Student: The target is ribosomal protein bL9 from Lachnospira eligens: MDVILLEDVKTLGKKGQIVKINDGYARNYVLPKKLGIEATAKNLNDLKLARKREEKEAAEELAAAKELAAKIKECTVTVSMKTGEGGRTFGTVSTKEVAEEAKKQLGLDIDKKKMKLDVPIKALGNYIIQIKLHKDVTAELTVKVVEK

The starting antibody Fv is: VH: EVQLVESGGGLVQPGRSLRLSCTASGFTFSDHYMDWVRQAPGKGLEWVAEIRNKDGIYTTYYAESVKGRFTISRDDSKSIVYLQMNSLRTEDTALYYCARGSSDSRYRYFDYWGKGTTVTVSS VL: DIQMTQSPSSVSASVGDRVTITCRASQSIGNYLNWYQQKPGKAPKLLIYYASELQSGVPSRFSGSGSGTDFTLTISSLQPEDFASYFCQQNWESPWTFGGGTKVEME

Co-folded model of the target and the binder:
Amino acid sequence: MDVILLEDVKTLGKKGQIVKINDGYARNYVLPKKLGIEATAKNLNDLKLARKREEKEAAEELAAAKELAAKIKECTVTVSMKTGEGGRTFGTVSTKEVAEEAKKQLGLDIDKKKMKLDVPIKALGNYIIQIKLHKDVTAELTVKVVEK
Amino acid sequence: EVQLVESGGGLVQPGRSLRLSCTASGFTFSDHYMDWVRQAPGKGLEWVAEIRNKDGIYTTYYAESVKGRFTISRDDSKSIVYLQMNSLRTEDTALYYCARGSSDSRYRYFDYWGKGTTVTVSS
Amino acid sequence: DIQMTQSPSSVSASVGDRVTITCRASQSIGNYLNWYQQKPGKAPKLLIYYASELQSGVPSRFSGSGSGTDFTLTISSLQPEDFASYFCQQNWESPWTFGGGTKVEME
């Protein structure tokens, strides 16, 4: 039986390859485990269309991520810290606080788990937080920390 | 069980705005894409808008007939999807359904629908 | 945009009849076609997805066939509860477009 592999299978080949395998092995293991599908003309065409659609959707996500990154680069979110005598600050500004203020002030829904601070925010001033929007796209959000 | 409950419809004059809400329950809302589909009286179905989930970076898509006037948004913490409808026209008169979409690229269908909320735009 | 042409626009049938509804896409959409049932005053209900896959809880008298541009919904033996409107919908690419509908009504 000719089988199109849906994932890498060490003993058979790599994802997308057409391999000839024993019919019993195909029917009892490879096909039921979703490791491959029979290489019929219909299944080959369906796989081609599915891959084409996946590529289109990946390109759309990349383009949307780039557009959002460009919008974020022009944004500033303001966060306040408590200060004591002499203008000393206490504690740090968390990514949770930044995400909450970004939603409140700018309407941005940002996953705090995708935020990266190079330096902890412990003082007043301007900071840039990196936000991973996509595997190939990182946005930069300006955070202005002011006295409460 | 999956439930979708729309609200916010009503009678408005052309050029006015309405905001529709859809409250979801009975499933993990944040995993799904959410859509609005409308049906004019005695007519067929017209897809209006879609918002992807967090993994799809909340990307939004619109039918050409509503692009620039309608805005879809969601609040995953409340399990609510919204449709802000600005600059309403008489041709926007319809029953508006909230529909649950799928994040699976192979199976992009609407498997659960609310009962709809009616929007009537007339002078 | 992908245009979905559905025919017939209506059909008169009796209980027990075999009913066939067709849907044609303006371009190839593979198997990315869904079928919905809508009873008067109710929301649509998903019947068939991926051209031929029966949604859970849908009676086996419903079947879908076709690929590419030409698709068919078949009701093998019409039941009283099957008098409704039926819509196809492509899910190949946004905007998700619907056919114009087919109303199945009692003869």

How does it sit?

Tutor: All structures and outcomes here are computed predictions, not measurements, and real binding may differ. Numbering is sequential along each chain; H: and L: mark the binder's heavy and light chains, and unprefixed residues are the target's.

The Fv lies along a helix. L:Trp92 rests against Leu49, Lys52 and Arg53, while H:Arg108 pairs with Glu57, and H:Arg52 with Glu60 and Glu61.

Student: What does L:Trp92His do?

Tutor: Predicted binding is weaker. The smaller, more polar ring may cover Leu49, Lys52 and Arg53 poorly, but the complex cannot be placed reliably enough to tell.

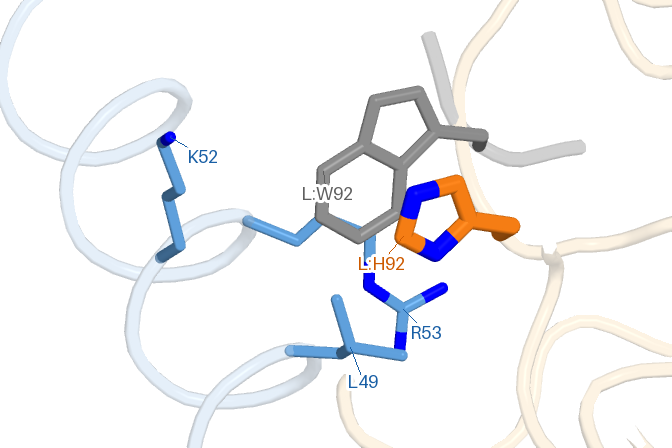
L:Trp92His beside Leu49, Lys52 and Arg53, with the old side chain gray, the new one orange and target residues blue. These views use one predicted model apiece and draw its polar contacts as dashes; the description keeps to bonds found in a majority of the models.

Student: And L:Trp92Leu?

Tutor: Predicted binding is about the same. Leucine touches only Leu49, and L:Glu93 loses its salt bridge to Lys56. New contacts, including those of L:Asn31 with Asp46, may compensate. The start remains our baseline.

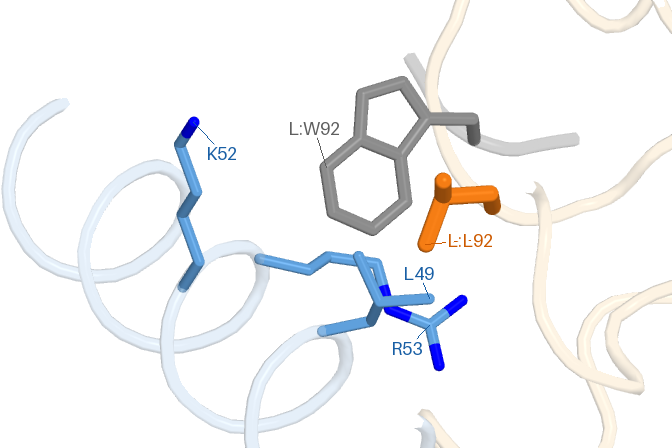
L:Trp92Leu beside Leu49, Lys52 and Arg53.

Student: What about L:Trp92Tyr?

Tutor: This gives stronger predicted binding and becomes the baseline. Tyrosine gives up Lys52 but still lies against Leu49 and Arg53, and its backbone now hydrogen-bonds to Arg53. Its ring plausibly suits both leucine and the long arginine side chain.

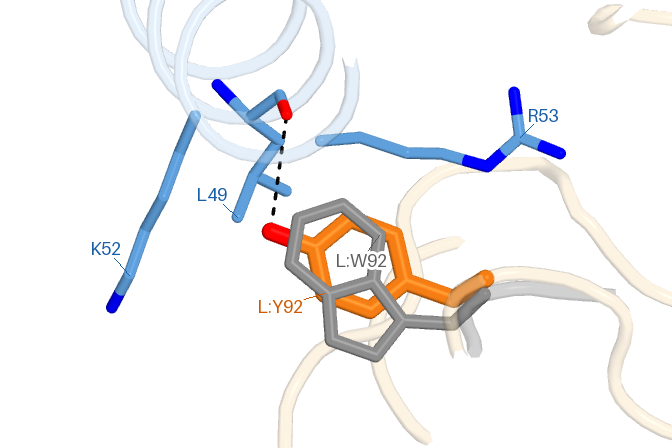
L:Trp92Tyr beside Leu49, Lys52 and Arg53.

Student: How does H:Lys54His fare in CDR-H2?

Tutor: Predicted binding hardly changes, so lysine stays. Either residue leans on Asp111 in a target loop. Elsewhere, a salt bridge to Lys103 appears, while bridges to Glu57 and Glu61 disappear.

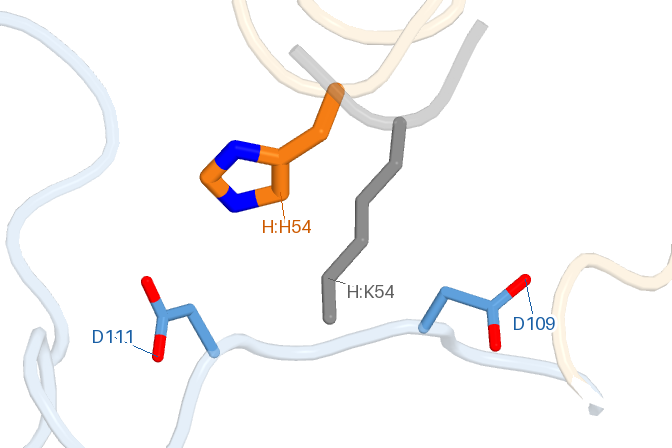
H:Lys54His near Asp109 and Asp111.

Student: And H:Lys54Tyr/H:Arg106Glu together?

Tutor: The pair weakens predicted binding and is dropped. Tyrosine contacts Glu61 instead of Asp111. In CDR-H3, position 106 goes from grazing Arg53 to bonding it through the backbone, while H:Ser105 loses that bond. Adding glutamate near an acidic stretch may hurt, but this step cannot separate the substitutions.

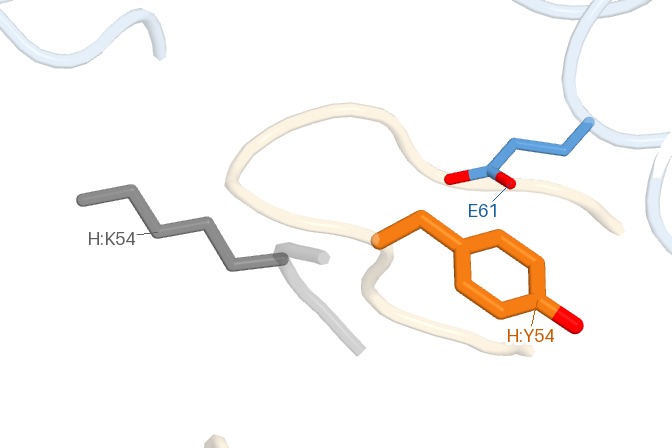
H:Lys54Tyr near Glu61, with the old binder laid onto the new pose.

Student: What happens with H:Arg108Lys/L:Asn91Gln?

Tutor: Binding is predicted to be weaker, and the baseline holds. Lysine keeps the salt bridge to Glu57, and glutamine the backbone bond to Arg53, so their own contacts explain little. The cost may be indirect: despite new polar contacts elsewhere, L:Tyr92 comes off Leu49 and H:Tyr61 off Glu60.

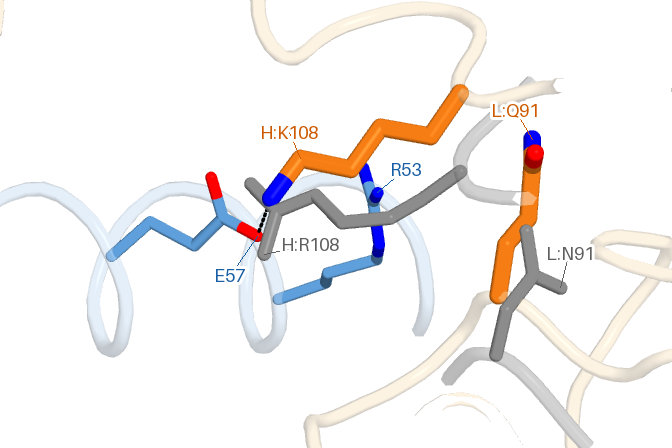
H:Arg108Lys/L:Asn91Gln near Arg53 and Glu57.

Student: And with H:Arg106Lys/L:Gly30Ser?

Tutor: Predicted binding strengthens, and both are carried forward. Either residue at H:106 only brushes Arg53. In CDR-L1, where glycine scarcely reaches Leu49, serine sits against it and hydrogen-bonds to Asp46. That suggests serine matters more, though it is not tested alone.

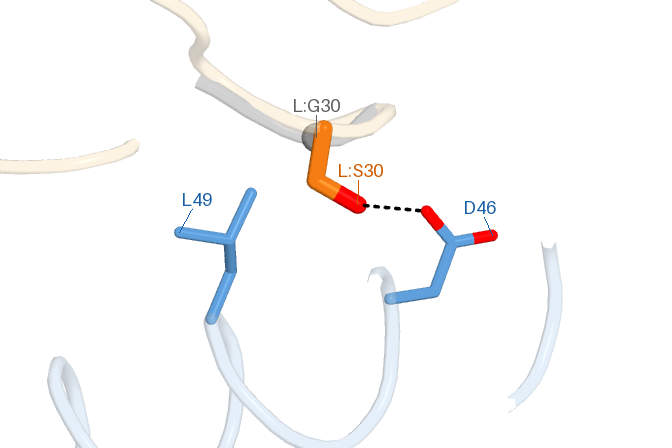
L:Gly30Ser beside Asp46 and Leu49.

Student: What does H:Gly56Met do?

Tutor: It leaves predicted binding about level and is not kept. Methionine lies against Glu61, which glycine hardly reaches, but offers it no charge, and H:Arg52 loses its bridge to that glutamate.

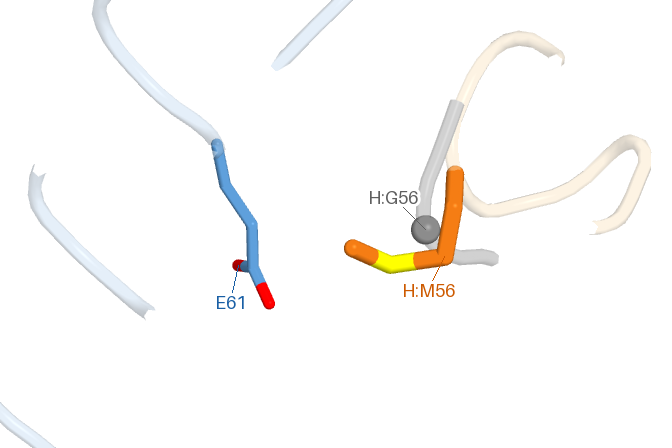
H:Gly56Met beside Glu61.

Student: And H:Gly56Lys?

Tutor: Here predicted binding is stronger, giving a new baseline. Lysine also lies against Glu61, and H:Arg52 again lets go, but lysine supplies its own salt bridge. The comparison with methionine suggests that charge matters beyond simply filling space.

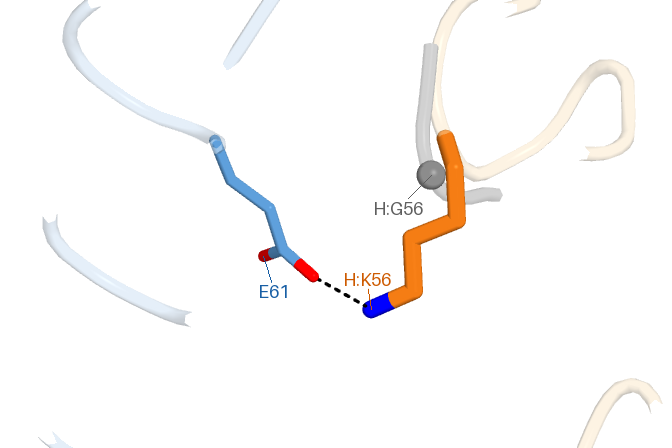
H:Gly56Lys beside Glu61.

Student: How about H:Arg52Glu/L:Asn91Tyr?

Tutor: Predicted binding is far weaker, so neither stays. In the baseline, H:Arg52 pairs with Glu57 and the L:Asn91 backbone bonds to Arg53. The variant has no dependable modelled arrangement, so repulsion from glutamate and crowding by tyrosine are only possibilities.

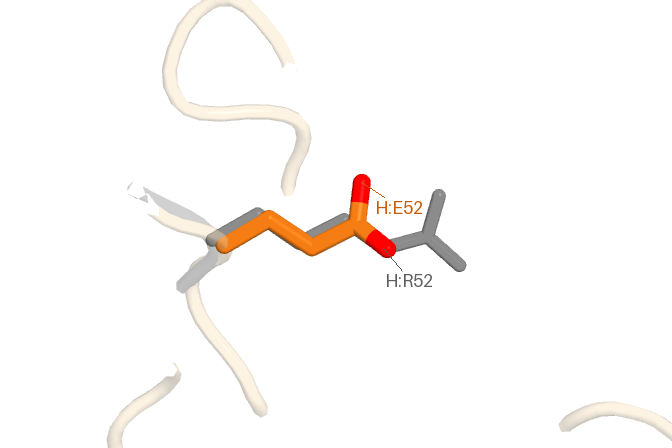
H:Arg52Glu, with the old binder laid onto the new pose and no target residue close enough to draw.

Student: What comes of L:Tyr92Ile?

Tutor: Weaker predicted binding, so tyrosine stays. In this baseline it both covers Leu49 and hydrogen-bonds to that residue's backbone. Isoleucine, shorter and without a hydroxyl, keeps the Arg53 contacts but loses Leu49, which probably explains the decline.

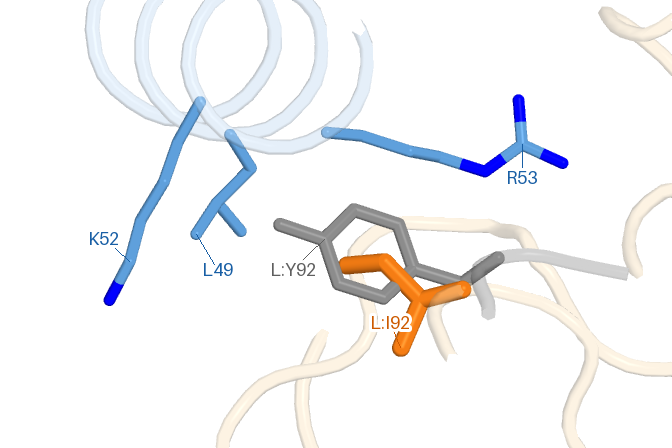
L:Tyr92Ile beside Leu49, Lys52 and Arg53.

Student: And L:Asn91Asp/L:Ser94Lys in CDR-L3?

Tutor: This step strengthens predicted binding, and both join the baseline. Serine only skims Lys56 of the target, whereas lysine forms salt bridges with Glu57 and Glu60, although H:Arg108 releases Glu57. Aspartate retains the backbone bond to Arg53, and its charge may suit that neighbor. Either substitution could contribute.

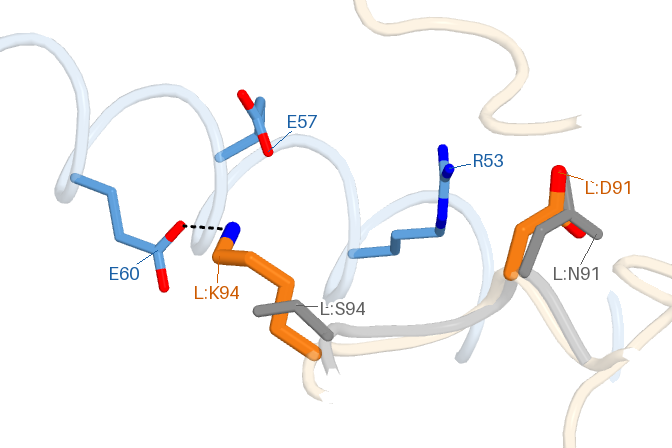
L:Asn91Asp/L:Ser94Lys near Arg53, Glu57 and Glu60.

Student: What about H:Ser105Tyr/L:Tyr92Met?

Tutor: The prediction is weaker binding, leaving the baseline unchanged. H:Ser105 bonds to Arg53 and Glu57, but tyrosine there finds no lasting contact. Methionine still touches Leu49 and Arg53, yet lacks the bond to Leu49's backbone. Both losses may count.

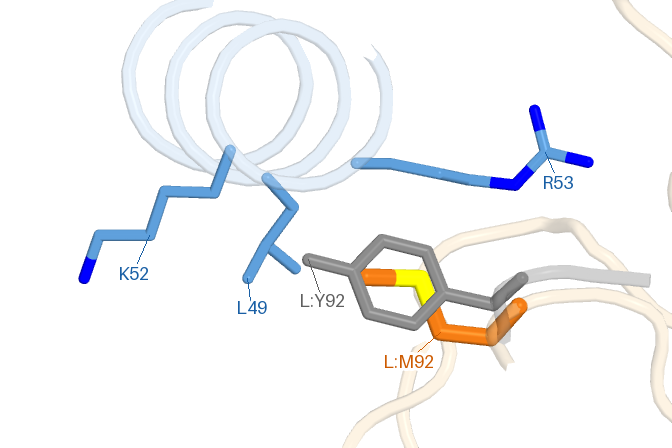
L:Tyr92Met beside Leu49, Lys52 and Arg53.

Student: And H:Ser105Lys alone?

Tutor: Predicted binding is weaker, so serine stays. Despite the nearby glutamates, lysine loses serine's bonds to Arg53 and Glu57 and settles on no partner. Small size seems more useful here than positive charge.

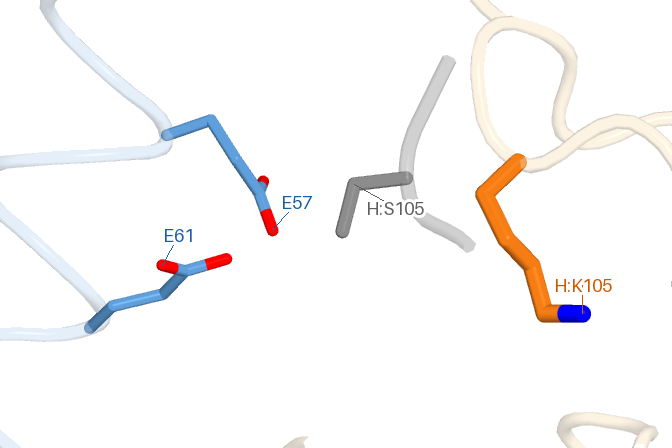
H:Ser105Lys near Glu57 and Glu61.

Student: Which variant ranks highest overall?

Tutor: The one carrying H:Gly56Lys/H:Arg106Lys/L:Gly30Ser/L:Asn91Asp/L:Trp92Tyr/L:Ser94Lys, with far stronger predicted binding than the start and a confidently modelled interface: VH: EVQLVESGGGLVQPGRSLRLSCTASGFTFSDHYMDWVRQAPGKGLEWVAEIRNKDKIYTTYYAESVKGRFTISRDDSKSIVYLQMNSLRTEDTALYYCARGSSDSKYRYFDYWGKGTTVTVSS VL: DIQMTQSPSSVSASVGDRVTITCRASQSISNYLNWYQQKPGKAPKLLIYYASELQSGVPSRFSGSGSGTDFTLTISSLQPEDFASYFCQQDYEKPWTFGGGTKVEME

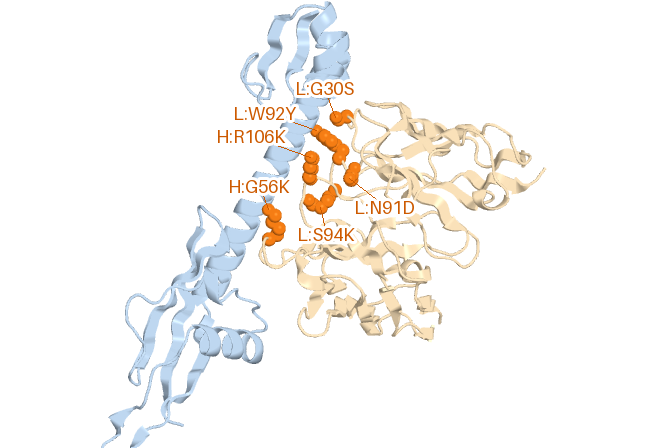
The whole final complex, with the target pale blue, the binder pale orange and side chains that differ from the start as orange spheres.

Student: So what does this target want from a binder?

Tutor: The predictions favor long, positive side chains facing the helix's acidic stretch: H:Arg52 at Glu57, H:Lys56 at Glu61, and L:Lys94 at Glu57 and Glu60. They favor tyrosine at L:92 against Leu49 and Arg53, backbone hydrogen bonds around Arg53, and small polar residues at H:105 and L:30, facing Glu57 and Asp46 respectively. The evidence for H:52, L:30 and L:94 comes from paired substitutions, so it is less certain.

They disfavor large residues at H:105, histidine or isoleucine at L:92, and especially an acid at H:52 combined with tyrosine at L:91.